# Side-chain changes in a minibinder against an OmpH family protein

The starting design is a 68-residue helical minibinder, modelled against helices of an OmpH family outer membrane protein from an Acidobacteriota bacterium.

Target sequence: MKKTILLVLMGFSFLGLAQEPIKIGIVNGDVVIQQSIKGKRFFEKFKAFNEKKTEEIKAKIETFKKMESDFQAKAQSLSEEKRQATAREMQNLQTEIKRLQEDAKRESDAMLNEALAGFQKDLAPIIQDLAQKEKYDMVVNDGPGSNFLYYSARVNITGKVIELYDATVKD

Starting design: MSRKLSRSARRLLRIAHRMKFGDEPIPEEVEEALENGDPGVAFLLMRAIIEGEDPEELVERLSELLSQ

Predicted complex (target, then binder):
């Protein structure tokens, strides 16, 4: 009786440890960024930045086009000195427009790099804590260059990660 | 030295395009310029996202800007 009970308890413990299924989670990091509060807030900020830069550059292009139109209308009545002065002003404005476009690109690139690094920094501990609490053995990203042929909706925890990420937002 | 947009920047711009236009593909000329990190294309894509413009109209404006 006691030996039989001990063997059953040892067998149960052994089978329990050896037969527990591996638990895998799949997260689409791009969807987390796309649909999370912080992701949406970043793209609103990025949109506002680009609106401001676009309007500034557009205003200078319109000024250049007006100078060009006025020059075409009046070139025959202008002295050589005034034609050369006008050409220099137009060239200076064109150079300024190029400079502003290059600056907007560099600043935009920096904003995007900082944002992605920030998302990765925010999400790493959230995913790690979720995996520990829910006993995931592995969490794999479904993103650019992924080679998944199939996984079921049950292993897709993207929505849960979005919920947890959004819960960290303090208003 | 770097005329190219970073890999991170290209990734987030593709996400931004998907947020605005859904499953609509990025026009092939814009996609190639994004891979090459062309600053003119990045500016046009951002403007198209802001204005909600049709990707085909983006291609037309890209052609105009590149021909200047």
């Amino acid at each position: 009786m006691k030996k039989t009970i001990l063997l059953v308890l040892m067998g149960f413990s052994f089978l329990g440890l050896a037969q527990e299924p591996i638990k895998i989670g799949i997260v689409n990091g791009d969807v987390v960024i796309q649909q999370s509060i912080k992701g949406k807030r970043f793209f609103e900020k990025f949109k506002a930045f680009n609106e401001k830069k676009t309007e500034e550059i557009k205003a200078k292009i319109e000024t250049f086009k007006k100078m060009e139109s006025d020059f075409q209308a009046k070139a025959q009545s202008l002295s050589e000195e005034k034609r050369q002065a006008t050409a220099r002003e137009m060239q200076n404005l064109q150079t300024e427009i190029k400079r502003l476009q290059e600056d907007a690109k560099r600043e935009s690139d920096a904003m995007l790099n900082e944002a992605l690094a920030g998302f990765q920094k925010d999400l790493a501990p959230i995913i790690q804590d979720l995996a520990q609490k829910e006993k995931y053995d592995m969490v794999v990203n479904d993103g650019p260059g992924s080679n998944f042929l199939y996984y079921s909706a049950r292993v897709n925890i993207t929505g849960k990660v979005i919920e947890l990420y959004d819960a960290t937002v303090k208003d | 030295m770097s005329r190219k947009l970073s890999r991170s920047a290209r990734r987030l711009l593709r996400i931004a395009h998907r947020m605005k236009f859904g499953d609509e593909p990025i026009p092939e000329e814009v996609e190639e310029a994004l891979e090459n990190g062309d600053p003119g294309v990045a500016f046009l894509l951002m403007r198209a996202i802001i204005e909600g413009e049709d990707p085909e109209e983006l291609v037309e404006r890209l052609s105009e800007l590149l021909s200047q």

The binder's first helix lays Leu12, Ile15 and their neighbours across the target's Ile33, Phe43, Leu112 and Leu116. Its third helix meets the target between Phe46 and Thr54. All structures and binding outcomes here are computed predictions, not measurements.

## 1. I15L

If I15L is introduced, the predicted verdict for binding is impairment. The binder's Ile15 touches the target's Asp30, Ile33, Gln34 and Phe43, whereas the leucine variant cannot be placed reliably. Leucine is equally large but branches farther from the backbone, so shape may matter here.

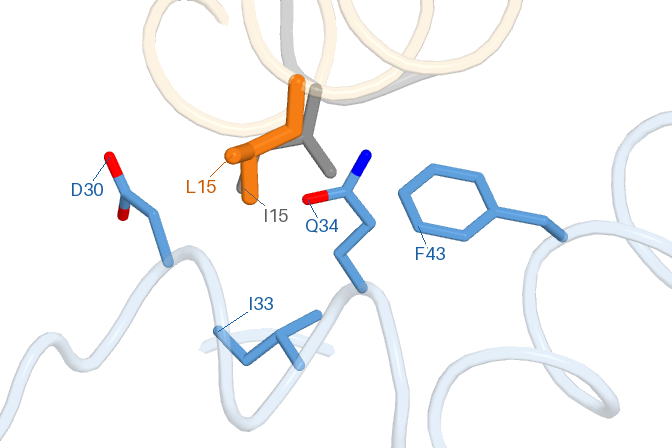
I15L beside target Asp30, Ile33, Gln34 and Phe43, with the old side chain gray, the new one orange and target residues blue. The close-ups each come from a single predicted structure, whose polar contacts are dashed; the discussion ignores those that don't recur across predictions.

## 2. A9S + I15V

With A9S + I15V, the complex is expected to form about as readily as before. The binder's Ser9 stays against target Leu112 and adds hydrogen bonding to Asp109, while Val15 loses target Ile33. Valine's isoleucine-like branching may suffice, or the serine may offset a loss. Neither mutation is kept.

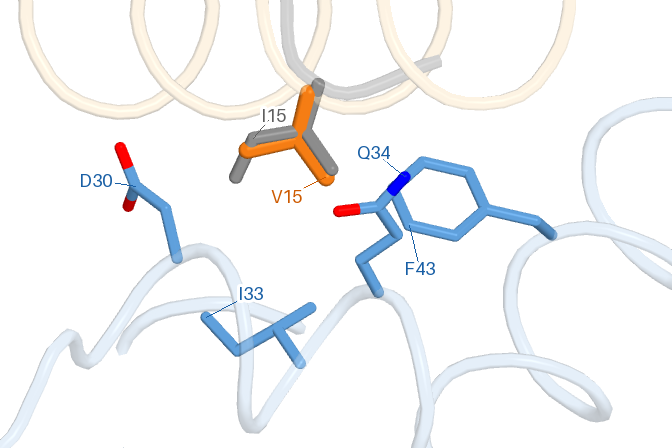
I15V with target Asp30, Ile33, Gln34 and Phe43.

## 3. I15A

In predicted binding, I15A is a step backward from the best design so far, still the starting one. No dependable pose emerges. A methyl group probably cannot fill the space that isoleucine occupies against target Ile33 and Phe43.

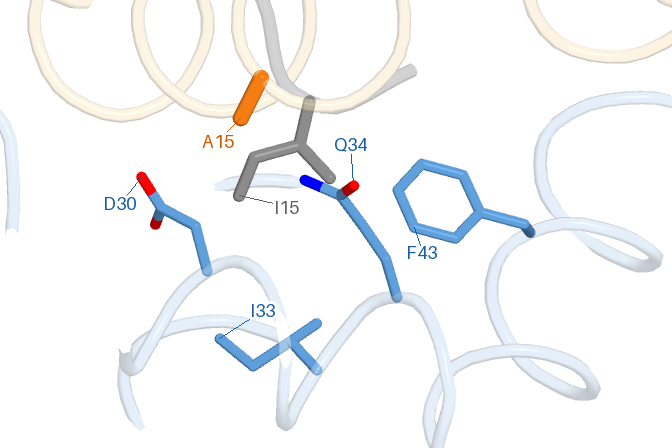
I15A with target Asp30, Ile33, Gln34 and Phe43.

## 4. S6L + L13Q

With S6L + L13Q introduced, predicted affinity falls, and the pose becomes uncertain. Leucine lacks the hydroxyl with which binder Ser6 bonds to target Asp109 and Asn113, and glutamine is a polar substitute for binder Leu13 against target Leu112. Either could be responsible.

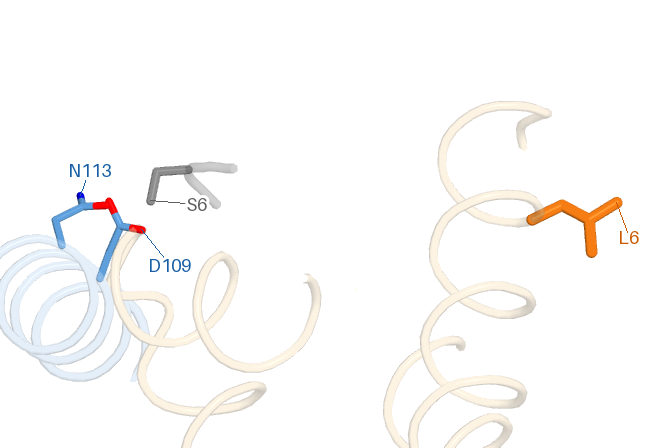
S6L, laid onto the earlier design's pose, with target Asp109 and Asn113.

## 5. S8Y

S8Y is predicted to make the binder bind less well. The small Ser8 of its first helix rests against target Asn113 and Leu116. A tyrosine ring may crowd that spot, although the variant's placement is too doubtful to show this.

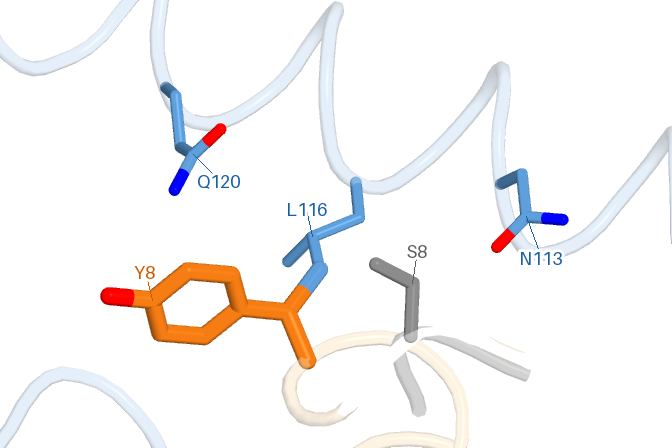
S8Y with target Asn113, Leu116 and Gln120.

## 6. L13G + A16G

In the calculations, L13G + A16G weakens binding and leaves the pose unsettled. The glycines remove the binder side chains that touch target Leu112 and Phe43, respectively. Glycine also tends to destabilize helices, so both packing and fold may suffer.

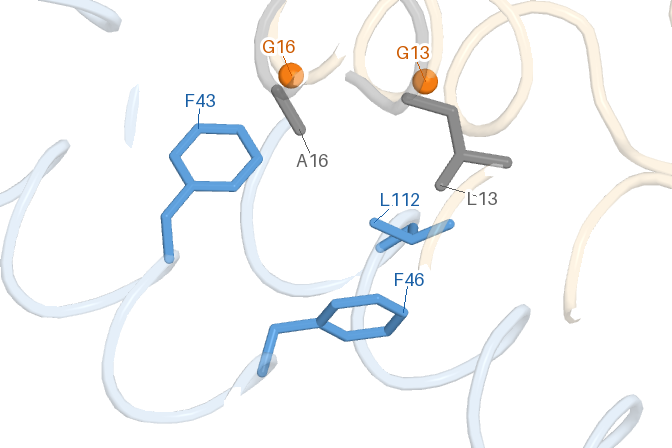
L13G + A16G with target Phe43, Phe46 and Leu112.

## 7. L13F + R47M

For L13F + R47M, the modelled verdict is impaired binding, with no trustworthy pose. Binder Arg47 touches target Thr54 near the similarly charged Lys58. Methionine would relieve that repulsion, but it may fit poorly, or the phenylalanine may be too bulky beside target Leu112.

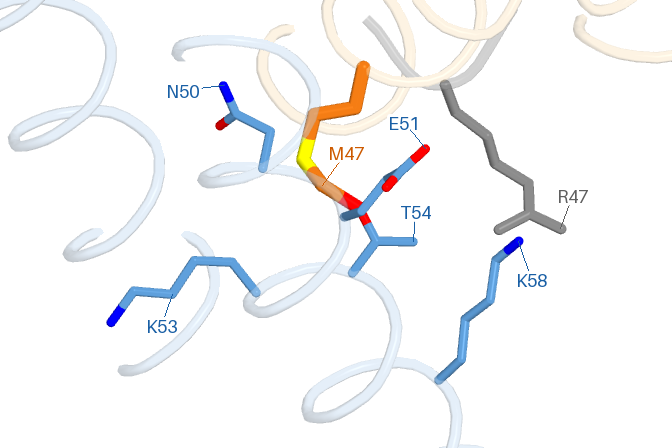
R47M with target Asn50, Glu51, Lys53, Thr54 and Lys58.

## 8. M19E + M46F

If the binder undergoes M19E + M46F, its complex is expected to form less readily. Binder Met19 lies against target Gln34 and Phe43, and binder Met46 against target Phe46 and Asn50. Charge at the former site or a rigid ring at the latter could be unfavorable, but the variant's geometry is unresolved.

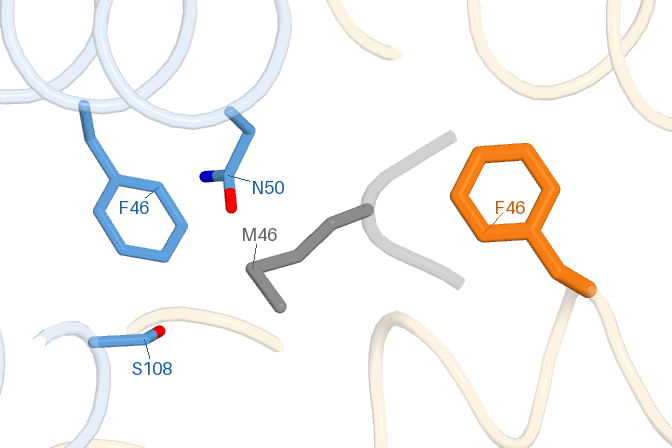
M46F, laid onto the earlier design's pose, with target Phe46, Asn50 and Ser108.

## 9. L12Y

In terms of modelled binding, L12Y is a setback. Binder Leu12 nestles among target Ile33, Phe43, Leu112 and Leu116, while the tyrosine variant finds no convincing position. This nonpolar patch probably suits neither the larger ring nor its hydroxyl.

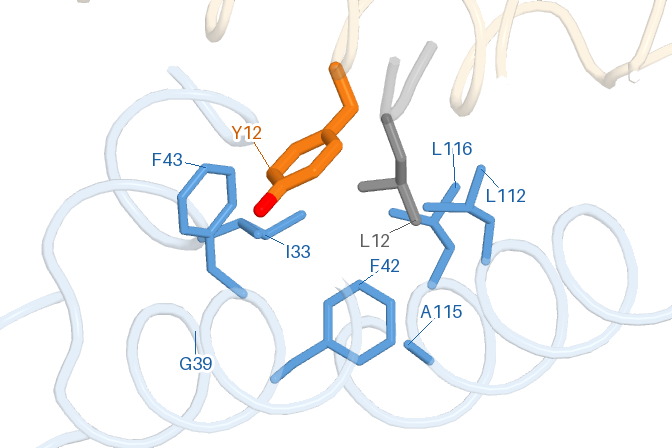
L12Y with target Ile33, Phe42, Phe43, Leu112, Ala115 and Leu116.

## 10. D54T + S63A

With D54T + S63A introduced, predicted affinity rises sharply, and this becomes the best design so far. Neither binder position, one in a loop and one in the fourth helix, holds a stable target contact before or after.

Elsewhere, binder Phe43 gains packing against target Asn50 and Ser108, and binder Met46 against target Lys47. Binder Arg47 and Ile50 lose target Thr54 and Asn50, respectively. The third helix may be reseated indirectly, but neither mutation can be credited alone.

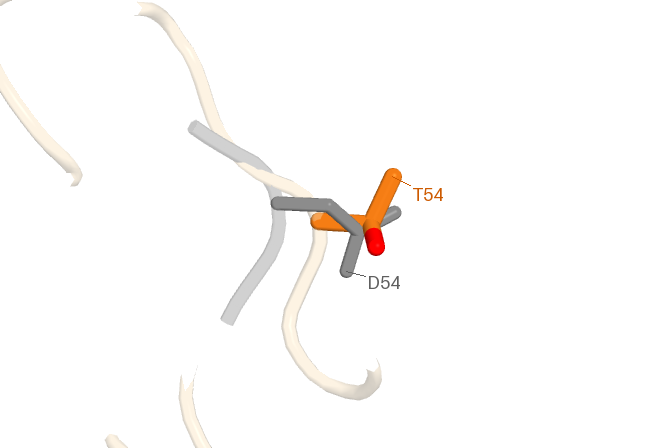
D54T, with no target residue near enough to draw.

## 11. G40N

G40N is predicted to make the new best design bind much as before. In the binder's third helix, Gly40 only grazes target Lys105, whereas asparagine hydrogen-bonds to it. Binder Met19 also reaches target Lys40. The new bond may merely replace one to water, and the mutation is not kept.

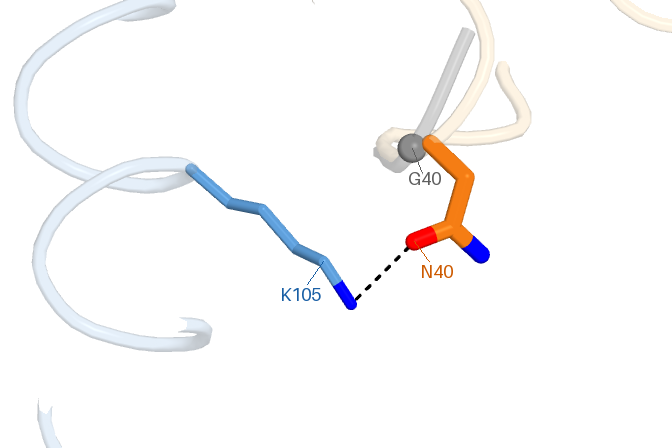
G40N with target Lys105.

## 12. R3Q + F43H

In the calculations, R3Q + F43H weakens binding severely. Binder position 3 has no lasting target contact in either form. Binder Phe43, however, packs against target Phe49, Asn50, Lys53, Ala104, Lys105 and Ser108, and the smaller, more polar histidine only brushes this region. Binder Ser6 also loses its backbone bond to target Asp109. Lost ring packing is the likelier cause, though it is not isolated.

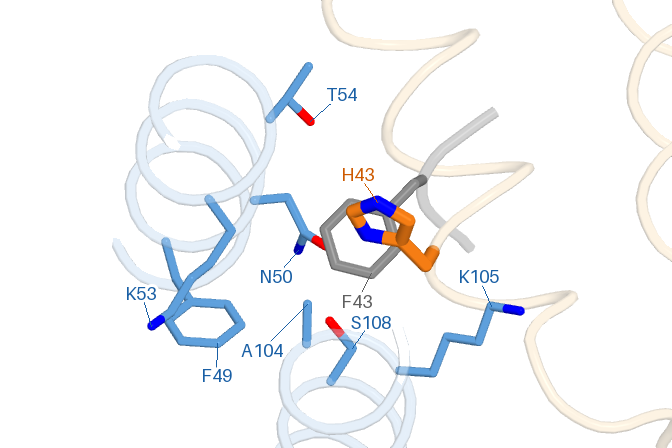
F43H with target Phe49, Asn50, Lys53, Thr54, Ala104, Lys105 and Ser108.

## 13. H17F

If H17F is introduced, the predicted verdict is improvement, and the mutation joins D54T + S63A in the best design so far. Neither side chain at this first-helix position steadily touches the target, so the effect is presumably indirect.

Binder Arg18 gains a salt bridge to target Asp30, against which binder Arg11 now packs. Target Asp109 gains binder Pro39 but loses binder Leu5 and Ser6.

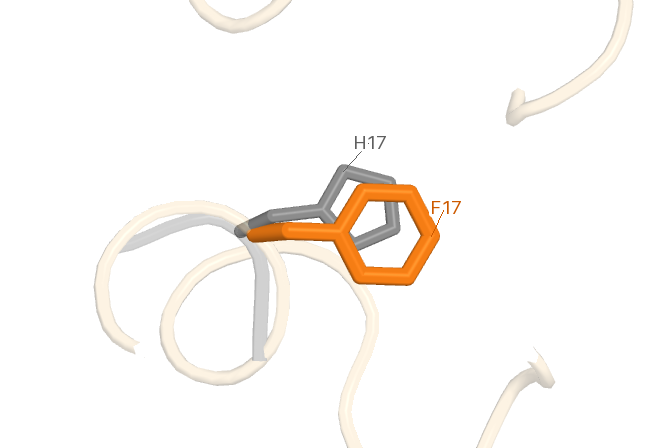
H17F, with no target residue near enough to draw.

## 14. L12D

With L12D, the complex is expected to form far less readily, and no credible pose remains. Aspartate would bury a charge among target Ile33, Phe43, Leu112 and Leu116. Together with L12Y, this suggests that the site needs a nonpolar side chain of moderate size.

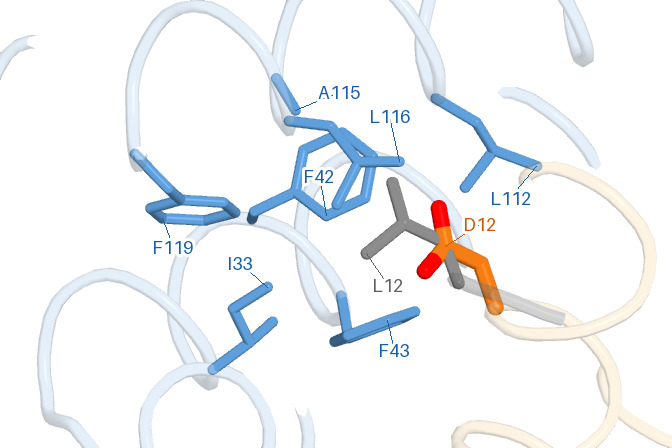
L12D with target Ile33, Phe42, Phe43, Leu112, Ala115, Leu116 and Phe119.

## 15. L13R + P39S

In predicted binding, L13R + P39S is a large step backward. Binder Arg13 still touches target Leu112, and adds a hydrogen bond to Ser108 and a salt bridge to Asp109. Binder Ser39 replaces proline's packing on target Asp109 with a hydrogen bond and touches target Lys105.

Meanwhile, binder Ala42 loses target Ser108 and Asp109, and the bridge from binder Arg18 to target Asp30 breaks. The new polar bonds apparently cannot repay these losses.

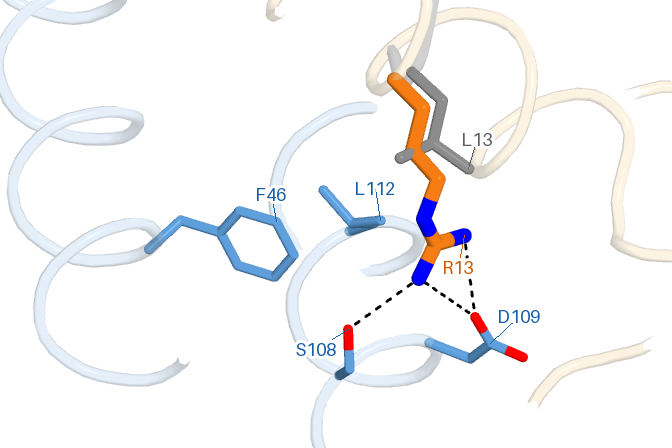
L13R with target Phe46, Ser108, Asp109 and Leu112.

## 16. S6T

With S6T introduced, predicted affinity holds roughly steady. Threonine preserves this binder loop's hydrogen bond to target Asn113 and adds packing there, while binder Ser8 loses its contact with that residue. The exchange appears even, and serine stays.

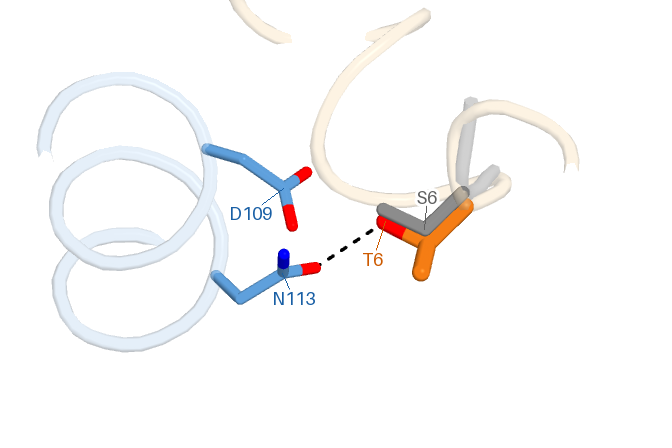
S6T with target Asp109 and Asn113.

## 17. P39A + A42E

P39A + A42E is predicted to make the binder bind far worse. Binder Ala39 leaves target Asp109 and just skims Glu102. Binder Glu42 forms a salt bridge with target Lys105 in place of alanine's packing on Ser108 and Asp109, and the binder's N-terminus bonds to target Glu102 and Lys105.

Binder Phe43 and Arg18 lose target Asn50 and Asp30, respectively. The binder seems to shift, perhaps because glutamate is too large and acidic beside target Asp109, although losing proline may contribute.

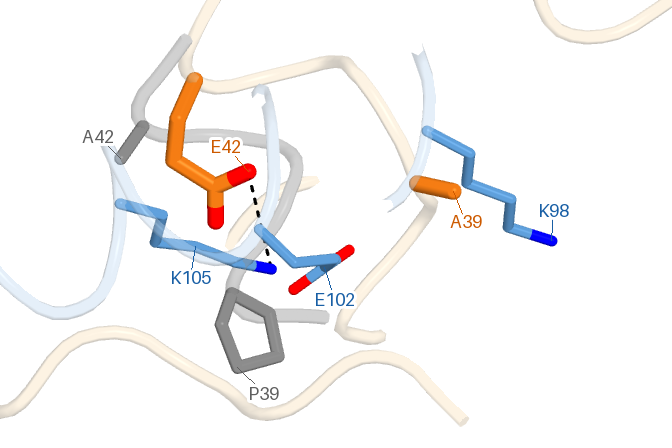
P39A + A42E, with the old binder laid onto the new pose, beside target Lys98, Glu102 and Lys105.

## What the predictions favor

The best design overall carries H17F + D54T + S63A. It has a confidently modelled interface and is predicted to bind far better than the start.

Final design: MSRKLSRSARRLLRIAFRMKFGDEPIPEEVEEALENGDPGVAFLLMRAIIEGETPEELVERLAELLSQ

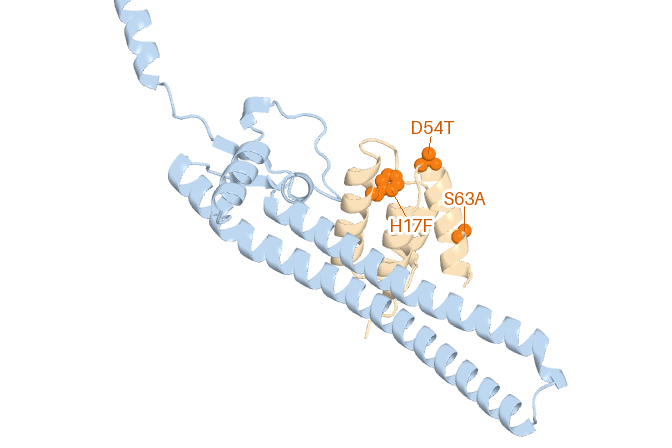
The final complex, with the target pale blue, the binder pale orange and side chains that differ from the start as orange spheres.

The predictions favor close nonpolar packing from two binder helices. On the first, position 12 suits leucine against target Ile33, Phe43, Leu112 and Leu116. Position 15 suits isoleucine or possibly valine, and position 8 prefers serine to tyrosine. On the third helix, phenylalanine at 43 appears to anchor the binder between target Asn50 and Lys105. Binder Leu13, Pro39 and Ala42 seem worth retaining, although they are changed only in paired mutations.

Around this core, the best model has a hydroxyl at binder position 6 for target Asn113, and arginines at 11 and 18 for target Asp30. The predictions disfavor charge or a bulky polar ring at position 12, and new polar bonds that cost existing packing. All the retained mutations lie outside steady contact with the target, so positions that may shape the binder itself also deserve attention.